User: The target is D-ribose pyranase from Pseudomonas fluorescens: MKKTPLLNVALSRLIASLGHGDVVVIGDAGLPVPPGVELIDLALTHGVPDFVSTLKVVLSEMQVESHALAKEIFDKQPTALSTLDELNDEGSLGRRDLLSHEQFKVLSRQARAIVRTGECQPYCNIVLVAGVTF

The starting antibody Fv, numbered sequentially along each chain, is: VH: QVQLVQSGAEVKKPGASVKVSCKASGYNFTLYYINWVRQAPGQGLEWMGDIDPYSGTTQYDKKFQGRVTMTRDTSISTAYMELSRLRSDDTAVYYCARLLFFDVEDEDGNVWGQGTTVTVSS VL: DIQMTQSPSFLSASVGDRVTITCRASQGISHRLAWYQQKPEKAPKRLIYAAKYLESGVPSRFSGSGSGTEFTLTISSLQPEDFATYYCQQHYGNSLTFGQGTKLEIK

The predicted pose of the binder on its target:
Amino acid sequence: MKKTPLLNVALSRLIASLGHGDVVVIGDAGLPVPPGVELIDLALTHGVPDFVSTLKVVLSEMQVESHALAKEIFDKQPTALSTLDELNDEGSLGRRDLLSHEQFKVLSRQARAIVRTGECQPYCNIVLVAGVTF
Amino acid sequence: QVQLVQSGAEVKKPGASVKVSCKASGYNFTLYYINWVRQAPGQGLEWMGDIDPYSGTTQYDKKFQGRVTMTRDTSISTAYMELSRLRSDDTAVYYCARLLFFDVEDEDGNVWGQGTTVTVSS
Amino acid sequence: DIQMTQSPSFLSASVGDRVTITCRASQGISHRLAWYQQKPEKAPKRLIYAAKYLESGVPSRFSGSGSGTEFTLTISSLQPEDFATYYCQQHYGNSLTFGQGTKLEIK
């Protein structure tokens, strides 16, 4: 059994293969997946797994230098937002930039992979940019 | 309309400090980083650092670490940059700007203040 | 820090000329490069992002290319309003670095 909270084989392989500057997206159940982008589909049912639990597991092994959110998240105030702010204050997410949801979807075309959760609250999507551990 | 308006020109003596203000209007101030960039006469652009107005978290270029302080007051949508222990080579135009760190078109454009001239002379 | 070196530092050209400005990064920065135009007494204006994409309203005579460590800005047919100083700018790390600038003057 692995010592870390990350047990998923596909996520473990993804994170181990990331280079500096690679893009990973973690999205809600409704986020479109662009053609040619790998989908790691974790969605089992409504709310399972949730966005926050998935994000924390990924961050347990992924060094992040920056992240992006859709600015609309601040209008809708999903429950994940307070956790995103805590992680940002801790420095775990690096620099924050805000995009419109349409720009977010354009950026997701560059993703090495999209990790789909069962999250149903609106705008619970994040772009993570891989940093270096050194 | 989205704009950044800076405080007026300053004349300072070596060893003093200067504090430049940057007032935002036309958008939600807390959602976008404010960057500070300076330009000495006849010289290129030099990034000094940025601040996240939401959290107040700052990042400074190594050259200015220890002399620069960036702050904000969200109640009046205003960012500040203070540079201490001024030297004659700190004479420059100081800009505040919204700069986007991702590879997408900036829907509002890269918004820049008009610049604040700081002259350091004895 | 990632250093950005532009060449030439100074360029004299005539209206209608094709000009090319180059920018070299001290390490690979992928496509995370922007080009700015600055006219005297004005704040800089971003022309190009992601090495090659034009901002809205930028004339099609401007183009950018390159990736990794070598980048170019090309103006295919200079117009009078194009005489300015041009800067490349990287955003690969958590900070920004500008090139030293290329001043483009009328011959």
């Amino acid at each position: 059994m692995k010592k870390t909270p990350l047990l998923n084989v596909a996520l473990s392989r993804l994170i181990a293969s990331l280079g500096h500057g690679d893009v990973v997206v973690i999205g809600d159940a409704g986020l479109p997946v662009p053609p040619g982008v790998e989908l790691i589909d974790l969605a089992l049912t409504h709310g399972v797994p949730d966005f926050v639990s998935t994000l924390k597991v990924v961050l347990s092994e992924m060094q992040v230098e920056s992240h992006a959110l859709a600015k609309e998240i601040f209008d809708k105030q999903p429950t994940a937002l307070s956790t995103l702010d805590e992680l940002n204050d801790e420095g775990s997410l690096g620099r924050r930039d805000l995009l419109s949801h349409e720009q977010f979807k354009v950026l997701s075309r560059q993703a090495r992979a999209i990790v789909r959760t069962g999250e149903c609250q609106p705008y619970c999507n994040i772009v993570l940019v891989a940093g270096v551990t050194f | 309309q989205v704009q950044l308006v800076q405080s007026g020109a300053e004349v300072k003596k070596p060893g003093a400090s200067v504090k430049v203000s940057c007032k935002a209007s036309g958008y939600n101030f807390t959602l976008y980083y404010i960057n500070w960039v300076r330009q000495a006469p006849g010289q290129g652009l030099e990034w000094m650092g940025d601040i996240d107005p939401y959290s107040g978290t700052t990042q400074y270029d190594k050259k200015f670490q220890g002399r620069v302080t960036m702050t904000r007051d969200t109640s009046i949508s205003t960012a500040y940059m203070e540079l201490s222990r001024l030297r004659s080579d700190d004479t420059a135009v100081y800009y505040c700007a919204r700069l986007l760190f991702f590879d997408v078109e900036d829907e509002d454009g890269n918004v820049w203040g008009q610049g604040t001239t700081v002259t350091v002379s004895s | 820090d990632i250093q950005m070196t532009q060449s030439p530092s100074f360029l004299s050209a005539s209206v209608g000329d094709r000009v090319t400005i180059t920018c070299r990064a001290s390490q690979g920065i992928s496509h995370r490069l922007a080009w700015y135009q600055q006219k005297p007494e004005k704040a800089p204006k971003r022309l190009i992002y992601a090495a090659k994409y034009l901002e809205s309203g930028v004339p099609s005579r401007f183009s950018g290319s390159g990736s990794g460590t070598e980048f170019t800005l090309t103006i295919s047919s200079l117009q009078p309003e194009d005489f300015a100083t041009y800067y490349c700018q990287q955003h690969y790390g958590n900070s920004l670095t500008f090139g030293q600038g290329t001043k483009l003057e009328i011959k």

Advisor: Every effect described here rests on a prediction model's rating of the interface, so structures and outcomes alike are computed, not measured.

User: What does heavy F101→R/E105→P do?

Advisor: Computed binding goes up sharply, making this the best design so far. Both positions lie in CDR-H3. Heavy R101 rests against target R95 as the phenylalanine did, despite their like charges, but loses a backbone hydrogen bond to target D97. Heavy P105 keeps the backbone bond to target Q103. Heavy D103 gains a backbone bond to target Q110 and heavy V104 reaches target V106, while heavy E107 loses its salt bridge to target K71. The loop may sit better along the target helix, though neither change can be credited alone.

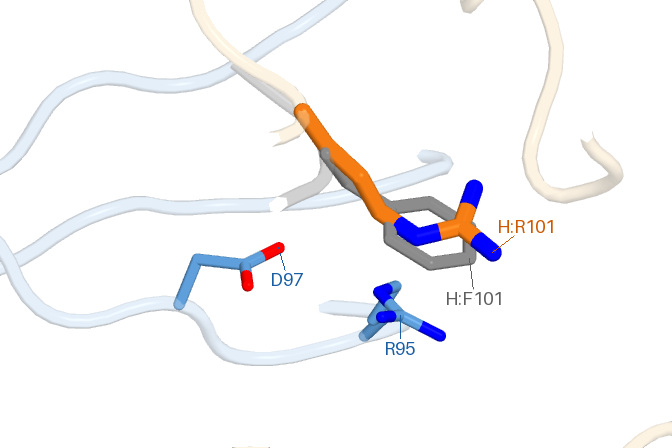
Heavy F101→R is shown beside target R95 and D97, with the old side chain gray, the new one orange and target residues blue. The close-ups each come from a single predicted structure, whose polar contacts are dashed; some don't hold up in repeat predictions, and the text doesn't count them.

User: From there, what about heavy P105→E with light Y92→W?

Advisor: Predicted affinity is about the same, and neither change is kept. The backbone at heavy 105 bonds to target Q103 with either side chain. In CDR-L3, light W92 gives up the tyrosine's hydrogen bond to the target H20 backbone but lies against both H20 and G21. Both changes may be tolerated, or their effects may cancel.

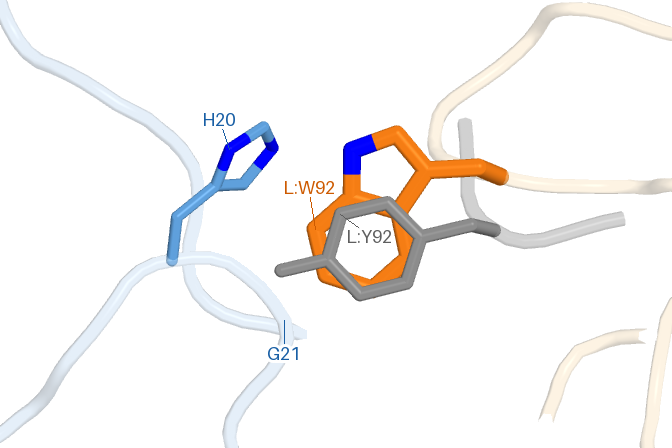
Light Y92→W is shown with target H20 and G21.

User: And heavy F102→I with light Y53→D?

Advisor: This is a poorer predicted binder than the best design so far. Heavy F102 contacts target A68, D97, L107 and V129, whereas isoleucine reaches only D97 and L107. Light D53, in CDR-L2, merely grazes target Q110, and heavy D103 loses its bond to that residue. The shorter, branched isoleucine probably underfills a largely hydrophobic pocket.

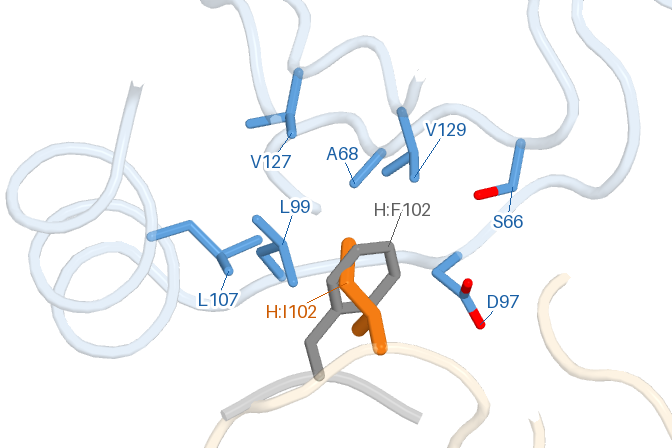
Heavy F102→I is shown among target A68, D97, L107 and V129.

User: How does heavy F102→I/V104→S fare?

Advisor: It underperforms the best design so far by a wide margin in silico. The antibody cannot be placed reliably, so its new contacts are unknown. Before the change, heavy V104 nestles against target Q103, V106 and L107. A small polar serine there, together with a shorter residue at heavy 102, plausibly removes too much nonpolar surface.

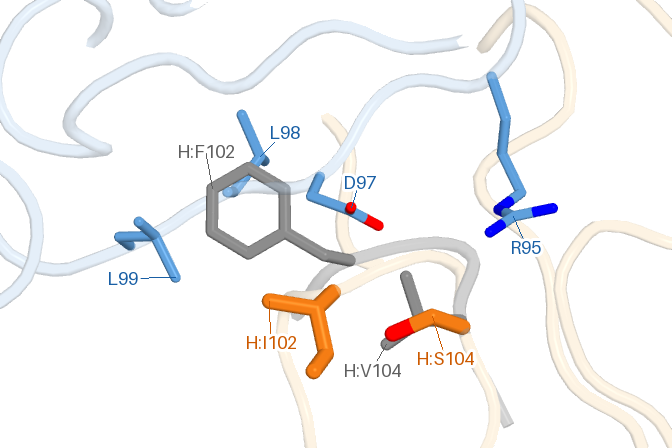
Heavy F102→I/V104→S is shown near target R95, D97, L98 and L99, with the old binder laid onto the new pose.

User: What happens with heavy V104→Y and light R32→L?

Advisor: Computed binding goes down steeply, again without a trustworthy binding geometry. In the best design so far, light R32 of CDR-L1 only brushes target G21 and V129, while heavy V104 fits against the target helix. Tyrosine may be too bulky for that spot, but losing the arginine could also matter.

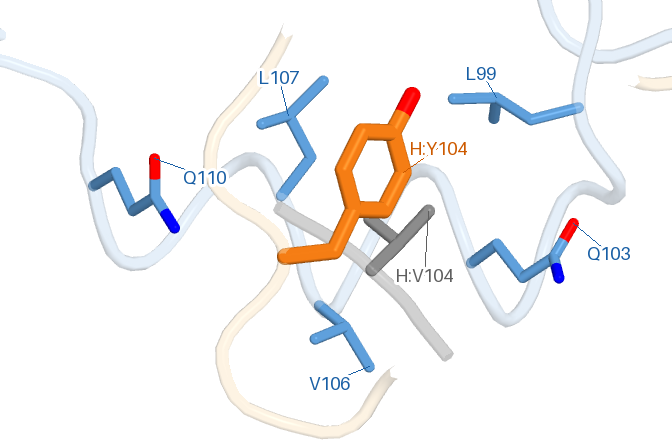
Heavy V104→Y is shown with target L99, Q103, V106, L107 and Q110.

User: What about heavy T30→G/R101→W?

Advisor: Predicted affinity is lower than for the best design so far. Heavy 30, in CDR-H1, has no lasting target contact with either residue. Heavy W101 leans on target R95 without the like charge, and heavy E107 regains its salt bridge to target K71, while heavy V104 shifts from target V106 to L99. These contacts do not readily explain the decline.

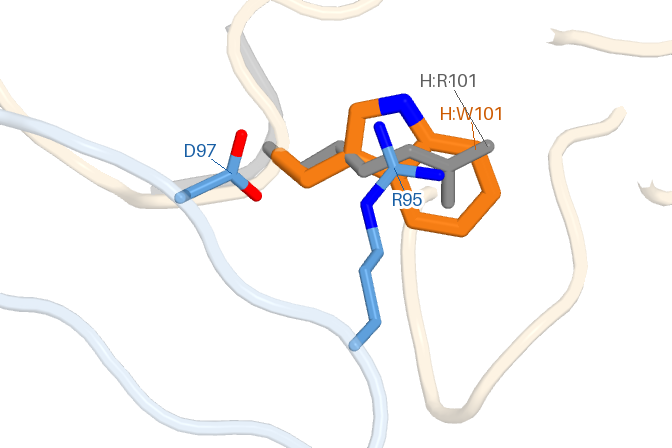
Heavy R101→W is shown next to target R95 and D97.

User: And heavy D103→K/E107→D?

Advisor: The pair is predicted to destabilize the complex greatly, leaving no dependable placement to inspect. In the best design so far, heavy D103 bonds to target Q110 through its backbone, and heavy E107 hydrogen-bonds to target S100 while touching Q103. Reversing one charge and shortening the other side chain might disturb the shape or reach of CDR-H3.

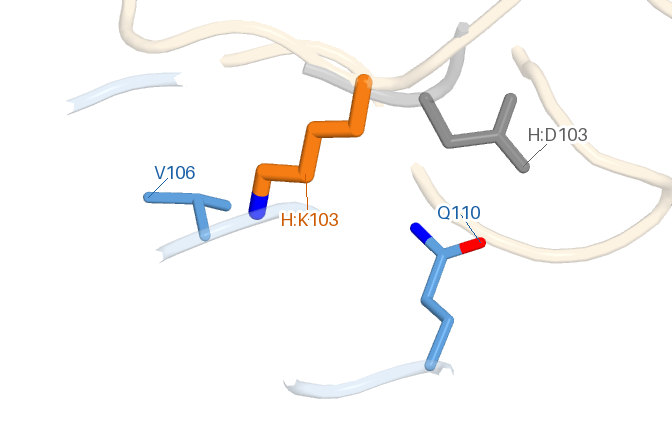
Heavy D103→K is shown with target V106 and Q110.

User: What comes of heavy D50→W with light N94→Q?

Advisor: It underperforms the best design so far in silico. Heavy D50, in CDR-H2, forms a salt bridge with target R95, which tryptophan replaces with an uncharged contact. Light Q94 stays against R95 and adds a hydrogen bond to it, as does heavy Y33, and heavy R101 gains a salt bridge to target D97. These additions may not make up for removing the charged partner of target R95.

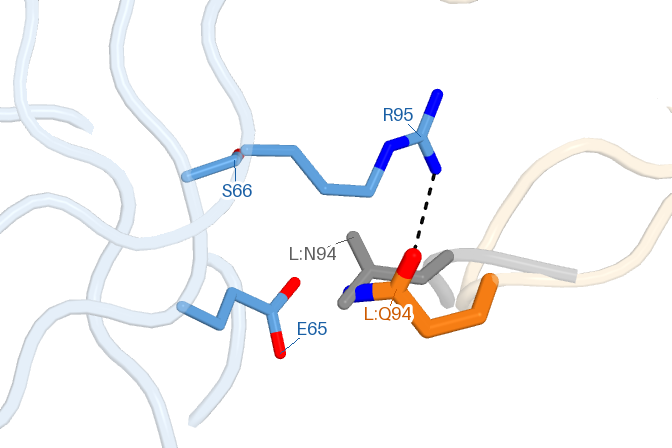
Light N94→Q is shown beside target E65, S66 and R95.

User: How about heavy F102→M with light Y92→W?

Advisor: This is a far better predicted binder and becomes the best design so far. Heavy M102 keeps the contacts with target A68, D97, L107 and V129, and heavy V104 adds target L99. Light W92 again trades a hydrogen bond for broader contact across target H20 and G21. Long, flexible methionine may conform to the pocket better than a rigid ring. The earlier design with light W92 shows no gain, which points toward methionine without isolating it.

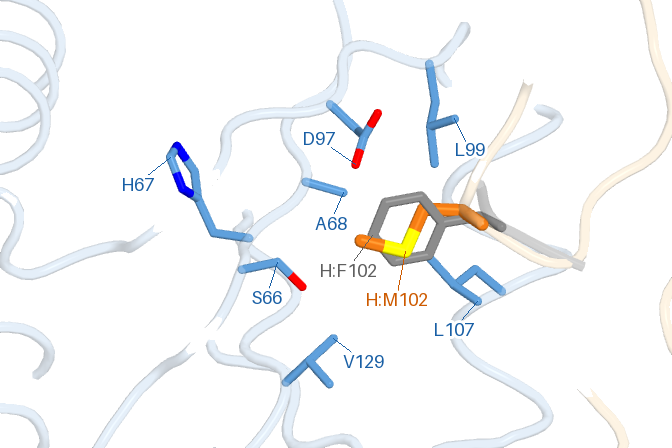
Heavy F102→M is shown among target A68, D97, L99, L107 and V129.

User: With those in place, what does heavy Y33→Q/D108→T do?

Advisor: Computed binding goes down. Heavy Q33, in CDR-H1, stays against target R95 and adds a hydrogen bond, while heavy 108 has no persistent target contact before or after. Heavy M102 moves off target A68 and V129 toward L99. That shift, or the loss of an aromatic face beside the arginine, may outweigh the new bond.

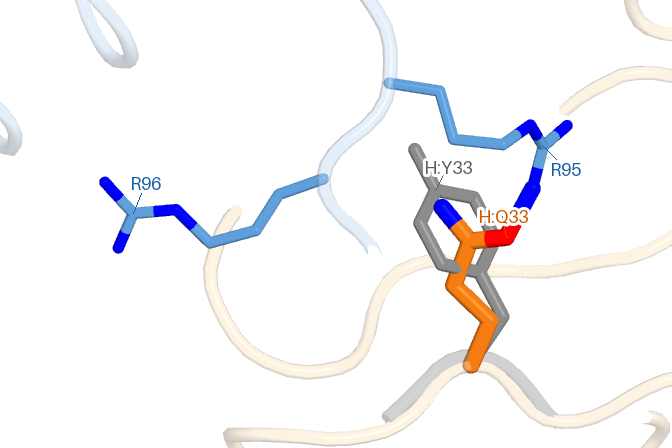
Heavy Y33→Q is shown with target R95 and R96.

User: And heavy Y32→F/R101→D?

Advisor: This is a poorer predicted binder than the best design so far. Heavy 32 only skims the target with either ring. Heavy D101 turns the like-charge pairing with target R95 into a salt bridge, but now sits near the negative target D97, and heavy M102 loses target A68 and V129. With opposite target charges so close together, complementing one seems to mean confronting the other.

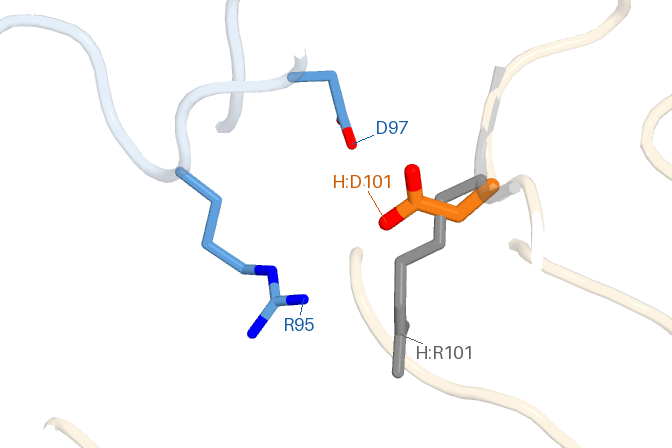
Heavy R101→D is shown beside target R95 and D97.

User: What is the effect of heavy Y33→Q/E107→H?

Advisor: Predicted affinity is lower, so the best design so far stands. Heavy Q33 replaces the ring's contact with hydrogen bonds to target R95 and the R96 backbone. Heavy H107 preserves the glutamate's contacts with target S100 and Q103. However, heavy M102 slips away from target A68 and V129, and heavy V104 from target L99, suggesting that polar gains again come at the cost of hydrophobic fit.

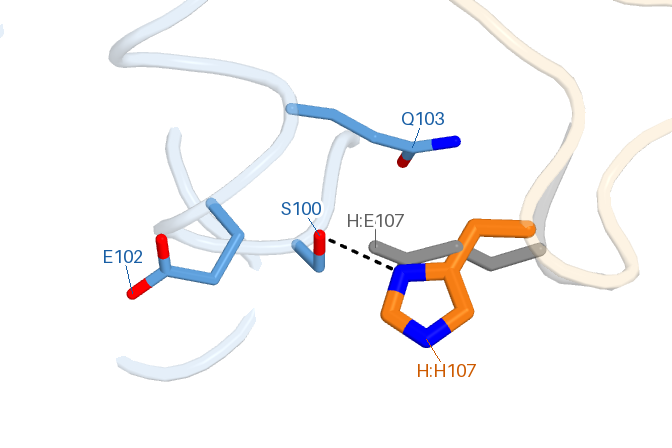
Heavy E107→H is shown with target S100, E102 and Q103.

User: What about heavy L31→F/P105→Q?

Advisor: Computed binding is essentially unchanged, and the changes are not carried forward. Heavy F31, in CDR-H1, extends the leucine's contact with target L98 to K71 and F74. Heavy Q105 retains the backbone bond to target Q103 but lacks the proline's contact with target V106, and heavy V104 loses target L99. The gains and losses may balance.

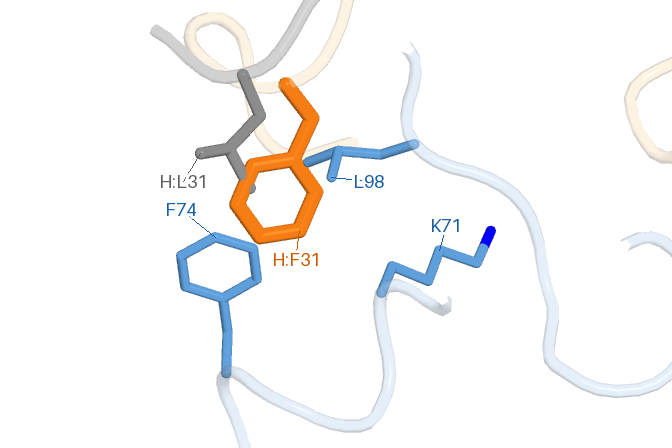
Heavy L31→F is shown near target K71, F74 and L98.

User: How does heavy M102→F/E107→D compare?

Advisor: In silico, it underperforms the best design so far. Heavy F102 touches the same target residues as methionine, and heavy D107 keeps the bond to target S100 while adding one to Q103. Heavy V104 loses target L99, but polar contacts appear elsewhere, so the contacts give no clear explanation. The result fits a preference for methionine, although the shorter acid could also be responsible.

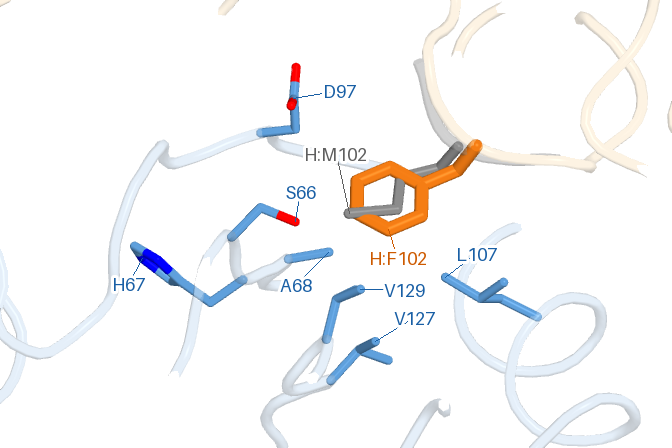
Heavy M102→F is shown among target A68, D97, L107 and V129.

User: And heavy D50→K/R101→E?

Advisor: These changes are predicted to destabilize the complex severely. Heavy K50 puts a positive charge beside target R95, where aspartate supplied a salt bridge. Heavy E101 makes its own bridge to R95 but approaches the like-charged target D97, and heavy M102 loses target A68. An acid at heavy 101 apparently cannot offset charge reversal at heavy 50.

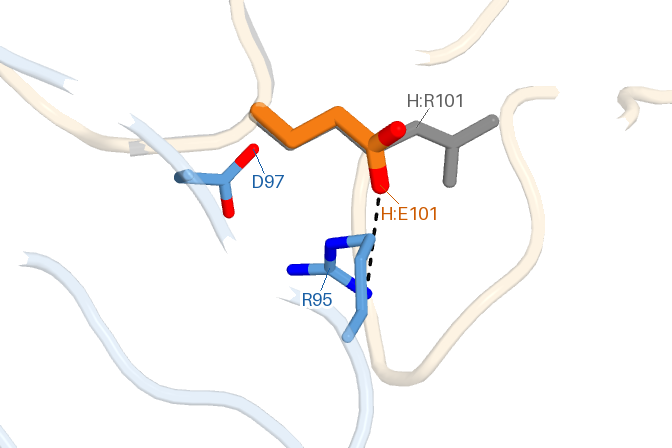
Heavy R101→E is shown with target R95 and D97.

User: What does heavy Y32→Q/E107→H give?

Advisor: It gives a poorer predicted binder than the best design so far. Heavy Q32 hydrogen-bonds to the target L98 backbone, where tyrosine made only glancing contact. Heavy H107 remains against target Q103 but loses the bond to S100, and heavy M102 leaves target A68 and V129 for L99. Those losses probably count for more than the added bond.

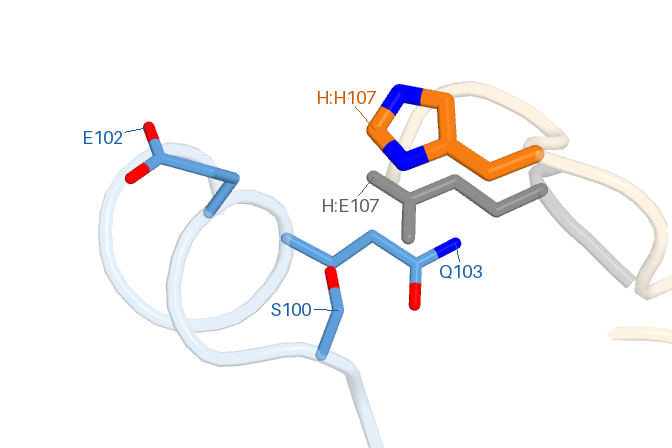
Heavy E107→H is shown alongside target S100, E102 and Q103.

User: How about heavy Y32→W/P105→Y?

Advisor: Computed binding goes down relative to the best design so far. Heavy W32 makes fuller contact with target L98. Heavy Y105 keeps the backbone bond to target Q103 but lies against that residue instead of V106, and heavy V104 loses target L99. The larger rings may unsettle the loop's fit along the helix.

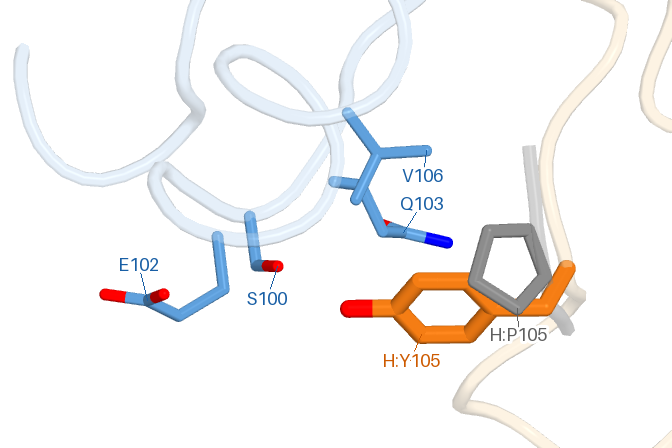
Heavy P105→Y is shown with target S100, E102, Q103 and V106.

User: And heavy R101→W/M102→I?

Advisor: Predicted affinity is much lower. Heavy W101 still meets target R95, but heavy I102 again fails to reach target A68 and V129. Heavy D103 also loses its bond to target Q110, and heavy V104 its contact with target L99. New hydrogen bonds from heavy Y33 and Y54 do not appear to compensate for a poorly seated CDR-H3.

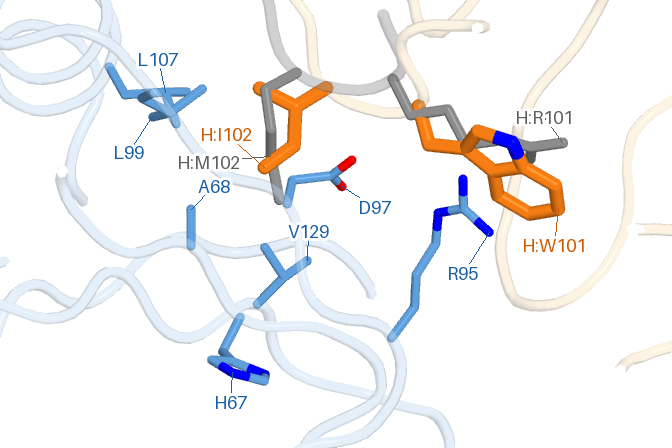
Heavy R101→W/M102→I is shown among target A68, R95, D97, L107 and V129.

User: What happens with light W92→F/G93→N?

Advisor: The pair is predicted to stabilize the complex, and both changes are kept. Light F92 stays against target H20 while giving up G21. Light N93 both touches and hydrogen-bonds to target H20, whereas glycine only grazed target E65. Light N94 also gains a bond to the target E65 backbone and contact with R95. Closer engagement of CDR-L3 is a plausible cause, though the two changes are not separated.

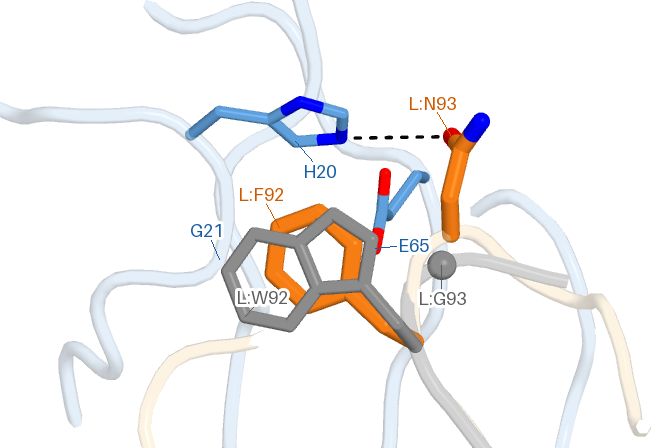
Light W92→F/G93→N is shown with target H20, G21 and E65.

User: Which design is best overall?

Advisor: It is the one carrying heavy F101→R/F102→M/E105→P and light Y92→F/G93→N: VH: QVQLVQSGAEVKKPGASVKVSCKASGYNFTLYYINWVRQAPGQGLEWMGDIDPYSGTTQYDKKFQGRVTMTRDTSISTAYMELSRLRSDDTAVYYCARLLRMDVPDEDGNVWGQGTTVTVSS VL: DIQMTQSPSFLSASVGDRVTITCRASQGISHRLAWYQQKPEKAPKRLIYAAKYLESGVPSRFSGSGSGTEFTLTISSLQPEDFATYYCQQHFNNSLTFGQGTKLEIK

It is a far better predicted binder than the starting antibody, and its interface is modelled with confidence.

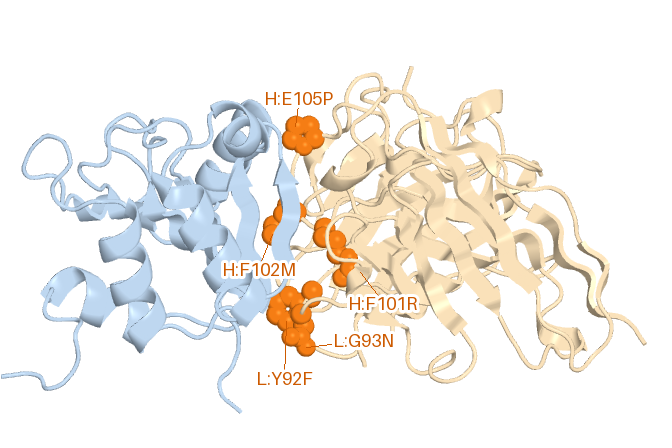
The whole final complex is shown with the target pale blue, the binder pale orange and side chains that differ from the start as orange spheres.

User: What does this target want from a binder?

Advisor: The predictions favor a CDR-H3 anchored between the target's strands and helix, though paired changes make each residue preference an inference. Heavy 102 does best as a long, flexible methionine reaching target A68, L107 and V129. Heavy 104 suits a compact hydrophobic valine against target L99 and L107. Backbone bonds from heavy D103 and P105 hold target Q110 and Q103, with some side-chain freedom at heavy 105, and heavy E107 reaches target S100.

Around target R95, the favored arrangement is an acid at heavy 50, an aromatic ring at heavy 33 and, despite its charge, arginine at heavy 101. At target H20, it is an aromatic residue at light 92 beside a hydrogen-bonding asparagine at light 93.

The predictions disfavor designs with isoleucine at heavy 102, serine or tyrosine at heavy 104, an acid or tryptophan at heavy 101, or the tested replacements of heavy D50 and E107. Extra hydrogen bonds and salt bridges do not raise computed binding in any design where heavy 102 loses its reach to target A68 and V129.